# Fitting a minibinder to a bacterial four-helix bundle

The target is a bacterial four-helix bundle protein, or possibly one domain of such a protein. Its site is a long, mostly helical surface where hydrophobic side chains lie among charged ones. An 88-residue minibinder meets it with helices 2 and 3.

Target sequence: MYGIVSQLRRAALLITSNIAEGFSRYHFNDKVRFYYMSRGSISEVKNCLILAKDLEYMQIQEAKTLIDEADRVLKLINGLIRSVEKQK

Starting binder sequence: MDFAARIEKVLNADDPDSDKALIKLFIESVKDFLRDIVKLLKKIKDDIDDDDDDEEEYEASARALKGISEHFRVVMKIFDEKMAERRR

Modelled complex:
Amino acid sequence: MYGIVSQLRRAALLITSNIAEGFSRYHFNDKVRFYYMSRGSISEVKNCLILAKDLEYMQIQEAKTLIDEADRVLKLINGLIRSVEKQK
Amino acid sequence: MDFAARIEKVLNADDPDSDKALIKLFIESVKDFLRDIVKLLKKIKDDIDDDDDDEEEYEASARALKGISEHFRVVMKIFDEKMAERRR
């Protein structure tokens, strides 16, 4: 199997897993830890997308579109973190 | 169009670079996954700004995230099956 496919699917699934785990945690500090972990997974996805472009699996404009979507997720995760910190 | 049908269309196109085209289709499924997350998190952001600590709402949101993950896992399984069929 292509290594980039394996890395990308793992990193992508960790985004949602970590957000969902944060939702189920009672303590605000636990929630924030999981939300920060999902930010790390977004960085891994972006790195995989850059590599996919460099390996010519997609064009530069296609990679930019996906990276922009990943950044939209990141902005919304930052909103979750701010909301939890406001409640402390 | 469902992901399996999109894969079959690529295989039927008699493309000499079909591996590259299949990986591109997988990467497009990552885009759809990210867009689904954006849509859900935008909805949750509105609820968070409400200062409503409804635990039932958090549980529903976690279930929705897990649903997005499960759909992506189905896509990955289809991709793996089609790649395996090609190699035999």

All structures and binding outcomes here are computer predictions, not measurements. Each step makes substitutions in the binder and compares the result with the parent sequence, meaning the best design so far.

## Along the target's first helix

Problem 1. Is D19I+F33A predicted to leave binding intact?

Solution. No, it greatly impairs predicted binding. In the parent, D19 hydrogen-bonds to and packs against target Y2, while F33 covers target A12 and T16. Isoleucine cannot make that bond and alanine lacks the ring, but the variant has no reliable pose, and neither substitution can be blamed alone.

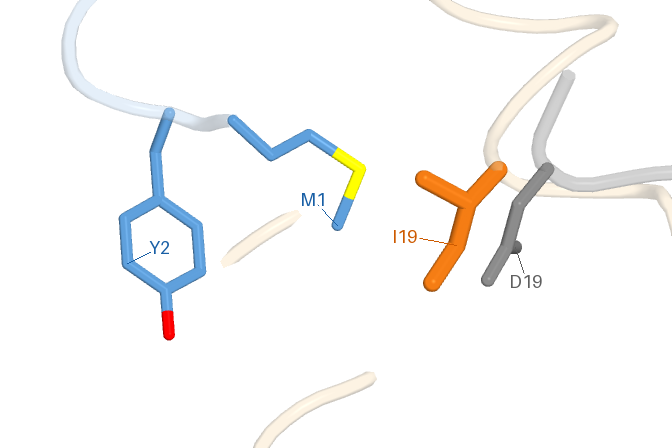
D19I near target M1 and Y2, with the old side chain gray, the new one orange and target residues blue. The close-ups each come from a single predicted structure, whose polar contacts are dashed; only those that persist from model to model count as bonds in the text.

Problem 2. Classify the predicted effect of L65I on affinity: enhancing, neutral or detrimental?

Solution. Neutral. Isoleucine, like leucine, rests against target T16, I19, A20 and F23. This largely nonpolar patch apparently accepts either branching pattern. The parent sequence stays.

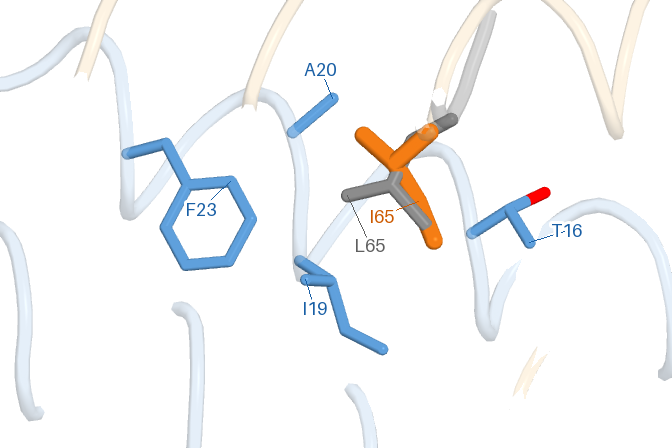
L65I with target T16, I19, A20 and F23.

Problem 3. Does the F26L variant lose predicted affinity for the target?

Solution. Yes, predicted affinity is lost. F26 spans target V5, L8 and R9, whereas leucine reaches only V5. Binder F72 also loses target R9. These changes describe the variant, but do not establish why it fares worse.

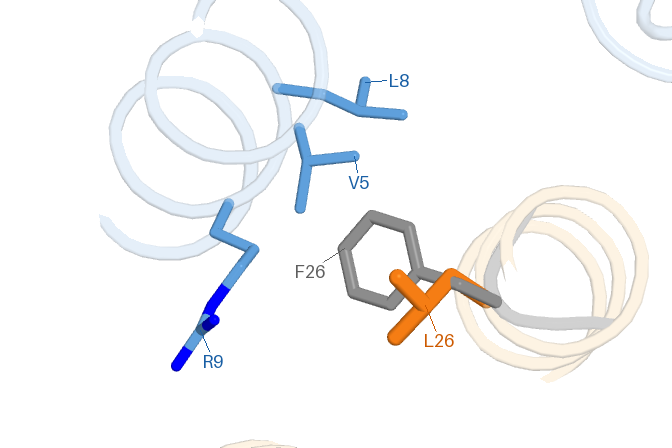
F26L with target V5, L8 and R9.

Problem 4. Does F33E leave modelled binding intact?

Solution. No, modelled binding is impaired. Glutamate only grazes target A12 and T16, which the phenyl ring covered. Neither offers a positive charge, so a carboxylate is probably a poor replacement for that broad nonpolar face.

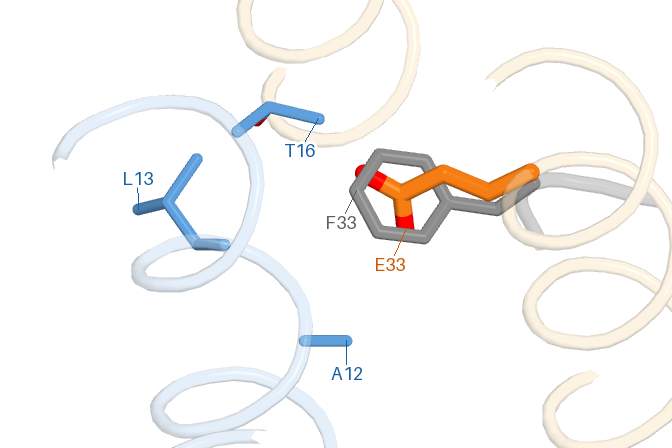
F33E with target A12, L13 and T16.

Problem 5. Is A62M+M76V predicted to be enhancing, neutral or detrimental?

Solution. Neutral. The longer M62 keeps target F23 and adds A20, while the shorter V76 keeps target R9 but gives up L13. The effects may cancel, or both may be small. Neither substitution is kept.

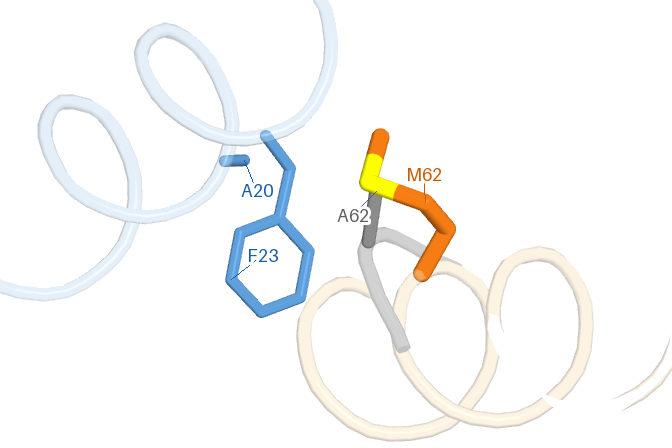
A62M with target A20 and F23.

## Binder helix 2 and its neighbours

Problem 6. Is the F26V+L34V variant expected to lose affinity?

Solution. No, predicted affinity is preserved, and the parent sequence stays. V34 trades target A70 for L66 and remains against E69, so a smaller hydrophobe seems acceptable there. V26 touches only target V5, just as leucine did in step 3. Lost contact with L8 and R9 therefore seems insufficient to explain that earlier decline.

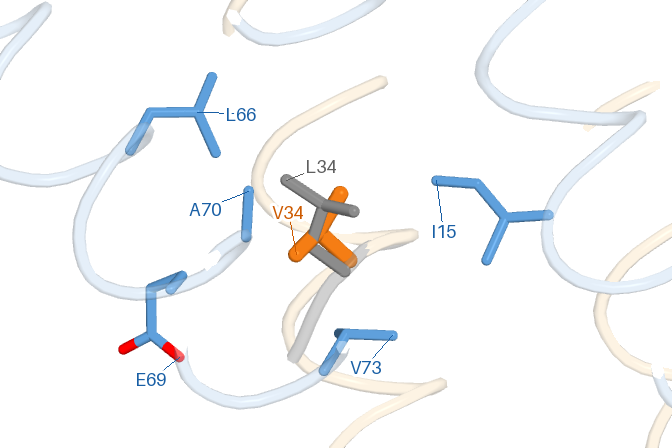
L34V with target I15, L66, E69, A70 and V73.

Problem 7. Does M83A leave predicted binding intact?

Solution. No, it weakens predicted binding. Methionine lies against target Y2, which alanine scarcely reaches. Binder I23 also loses target V5, and binder M76 loses target L13. The long, flexible side chain may help seat this end of the interface.

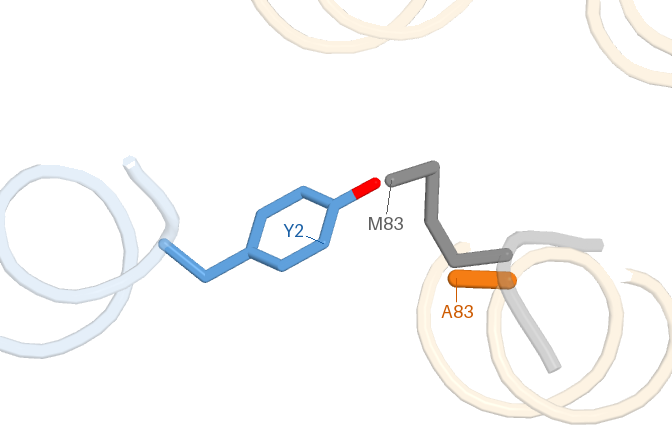
M83A with target Y2.

Problem 8. Classify the computed effect of F26Y+S69Q on affinity: enhancing, neutral or detrimental?

Solution. Neutral. Y26 retains only target V5. Where S69 hydrogen-bonded to target T16, the longer Q69 packs on T16 and bonds to T16, S17 and the L13 backbone. The pair brings no net gain, perhaps because new hydrogen bonds partly just replace bonds to water. It is not carried forward.

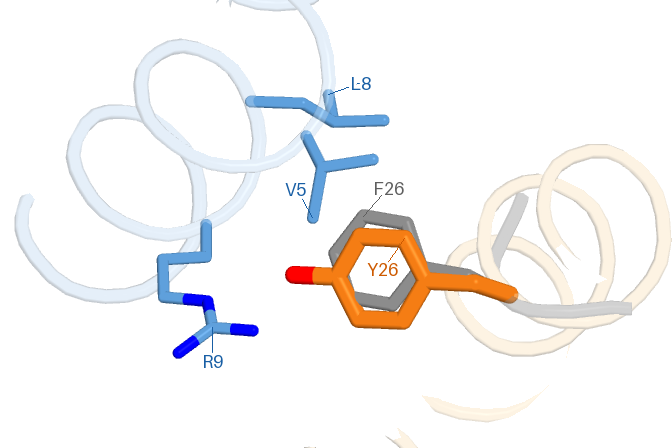
F26Y with target V5, L8 and R9.

Problem 9. Does the L34K variant lose modelled affinity?

Solution. Yes, the predicted loss is large. L34 packs against target E69 and A70, and with lysine no dependable pose emerges. Since valine was tolerated in step 6, this position probably needs a nonpolar side chain, despite the acidic neighbour.

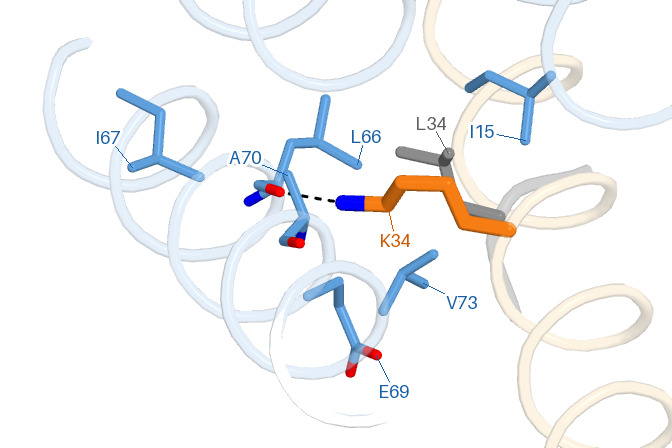
L34K with target I15, L66, I67, E69, A70 and V73.

Problem 10. Is I27L+F33N expected to leave binding intact?

Solution. No, predicted binding suffers. L27 keeps isoleucine's contact with target M58, but the small, polar N33 barely reaches target A12 and loses T16. The resemblance to F33E points toward position 33, although a cost from I27L cannot be excluded.

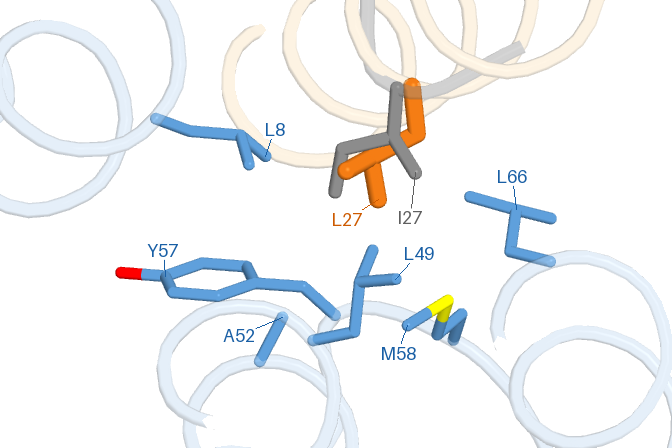
I27L with target L8, L49, A52, Y57, M58 and L66.

## Around target V5 and R9

Problem 11. Is the predicted effect of F79D enhancing, neutral or detrimental?

Solution. Detrimental, by a wide margin. Aspartate abandons the ring's packing on target V5 and forms a salt bridge with target R9. That arginine already pairs with binder D80, so another acid may add little while leaving V5 less well covered.

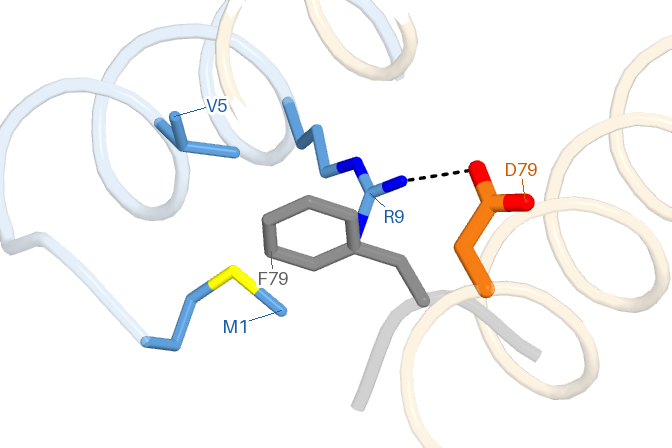
F79D with target M1, V5 and R9.

Problem 12. Is the F26E variant predicted to lose affinity?

Solution. No, modelled affinity is about the same, and the parent sequence stays. Glutamate loses target L8 but still packs against V5 and R9, and it forms a salt bridge with R9. Unlike aspartate at 79, this acid keeps the V5 contact, which may be why it is tolerated.

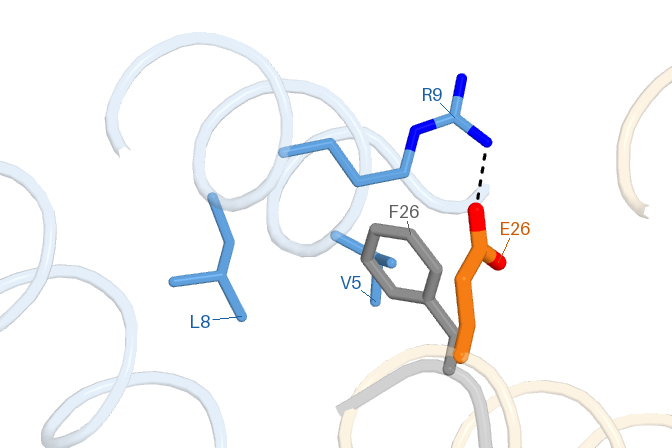
F26E with target V5, L8 and R9.

Problem 13. Does F26V alone leave computed binding intact?

Solution. Yes, predicted binding is essentially untouched, so nothing is carried forward. Valine keeps target V5 and gives up L8 and R9, as in step 6. Position 26 apparently does not need a ring. The contacts leave unexplained why leucine fares worse.

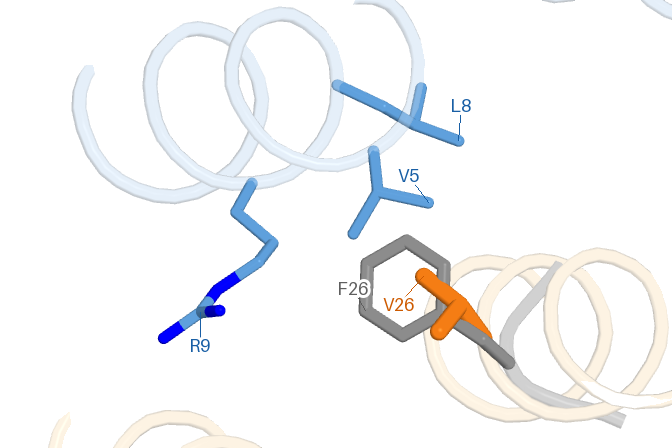
F26V with target V5, L8 and R9.

Problem 14. Classify the modelled effect of D80S on affinity: enhancing, neutral or detrimental?

Solution. Strongly detrimental. D80 forms a salt bridge with target R9, whereas the short, uncharged serine makes no stable contact. Elsewhere, binder K24 loses its salt bridge to target E62, and binder K20 loses target Y57. The D80 pairing may thus help hold the wider interface in register.

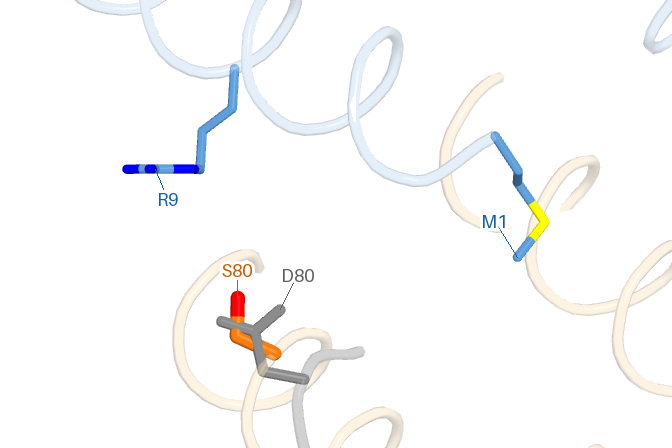
D80S with target M1 and R9.

## The centre and rim of the interface

Problem 15. Does the F33Y+V38F variant lose predicted affinity?

Solution. No, it gains predicted affinity and becomes the parent sequence. Y33 keeps a ring over target A12 and T16, and its hydroxyl hydrogen-bonds to T16 and the A12 backbone, while binder S69 gives up its own bond to T16. F38 lays a larger surface against target R72 and L76, though it loses valine's contact with V73. Either substitution, or both, could supply the gain.

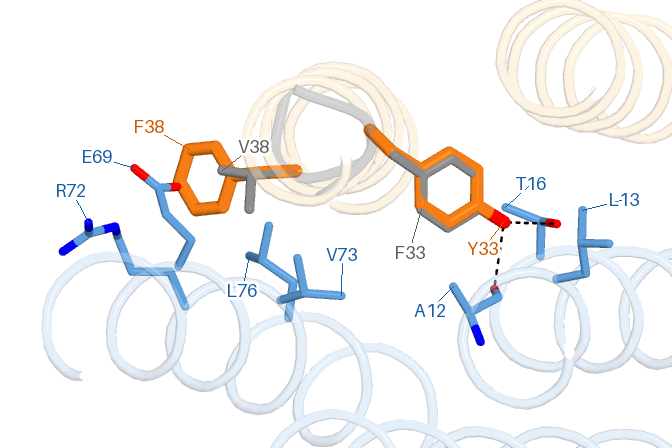
F33Y+V38F with target A12, L13, T16, E69, R72, V73 and L76.

Problem 16. Is F72Y predicted to leave binding intact?

Solution. Yes, and it improves predicted binding, so it joins the parent sequence. Tyrosine keeps target A12 but loses L13, and its hydroxyl shows no bond to the target. Elsewhere, binder I27, F38 and L41 gain target A52, V73 and I77 respectively, while binder V30 and I37 lose target L8 and V73. A subtle reseating is possible, but the local contacts do not explain the gain.

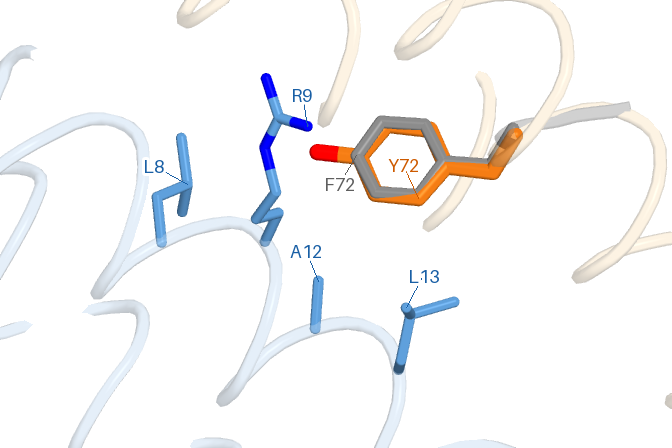
F72Y with target L8, R9, A12 and L13.

Problem 17. Is R73N+M83F computed to be enhancing, neutral or detrimental?

Solution. Severely detrimental, so the pair is dropped. N73 still touches target L13 and F83 still touches target Y2. However, binder K20 loses its hydrogen bond to the target E56 backbone, and binder K24 loses target Y57 and M58. The rigid ring or the lost charge might disturb the fit, but their effects cannot be separated.

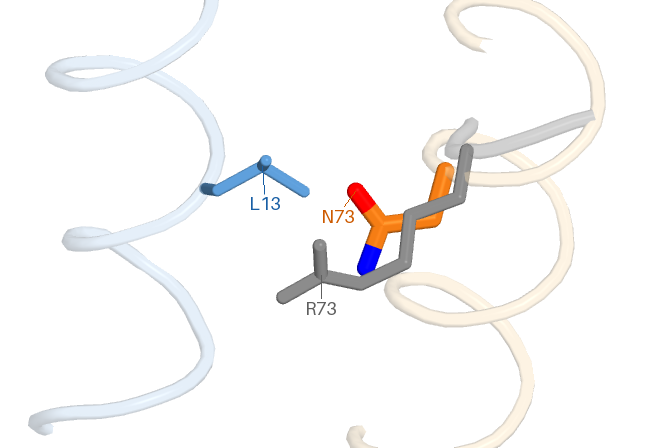
R73N with target L13.

Problem 18. Is the K24Q+M83K variant expected to lose affinity?

Solution. Yes, predicted affinity falls sharply, and the parent sequence stays. Q24 keeps target Y57 and bonds to its backbone, but forfeits lysine's packing on M58 and salt bridge to E62. K83 still lies against target Y2, now carrying a charge where methionine had none. Either change could be costly.

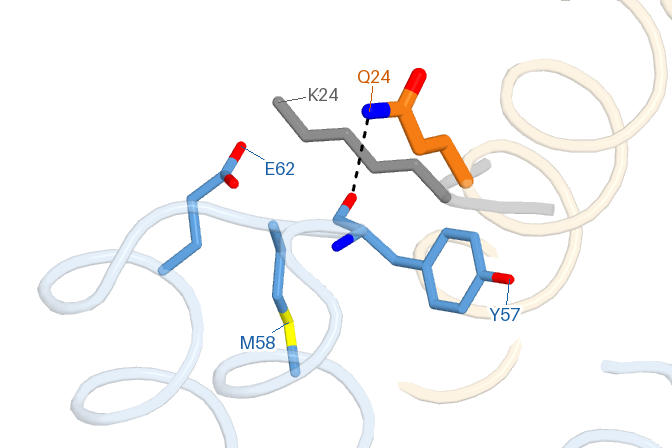
K24Q with target Y57, M58 and E62.

## What this target wants from a binder

The best design carries F33Y+V38F+F72Y. Its modelled interface is confident, and its predicted binding is far better than that of the starting design.

Final binder sequence: MDFAARIEKVLNADDPDSDKALIKLFIESVKDYLRDIFKLLKKIKDDIDDDDDDEEEYEASARALKGISEHYRVVMKIFDEKMAERRR

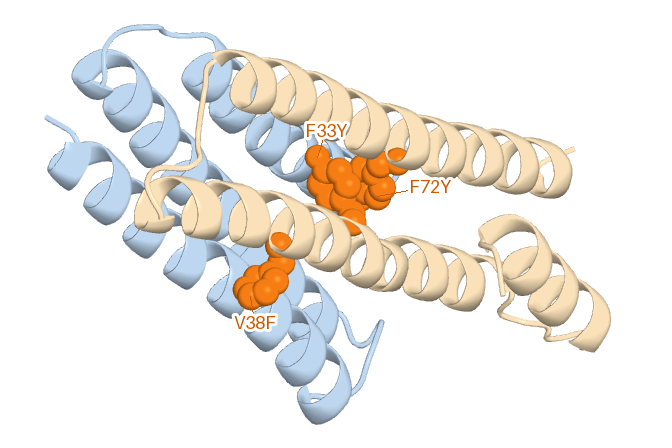
The final complex, with the target pale blue, the binder pale orange and side chains that differ from the start as orange spheres.

At the centre, the predictions favor a ring at binder position 33 over target A12 and T16, and a hydrophobe at 34 beside target E69 and A70. The best combination pairs hydrogen-bonding Y33 with F38 against target R72, V73 and L76, and adds Y72 next to target A12.

Near the target's N-terminus, they favor keeping binder F79 on target V5, an acid at 80 opposite target R9, and methionine at 83 against target Y2. Keeping binder K24 opposite target E62 also looks prudent, though it is only changed as part of a pair. Position 65 accepts leucine or isoleucine, and position 26 accepts valine or glutamate, although leucine there scores poorly.

The predictions argue against charged side chains at 33, 34 and 79, removing the acid at 80, and trimming 83 to alanine. A new salt bridge or hydrogen bond does not guarantee better predicted binding, especially when it comes at the expense of nonpolar packing.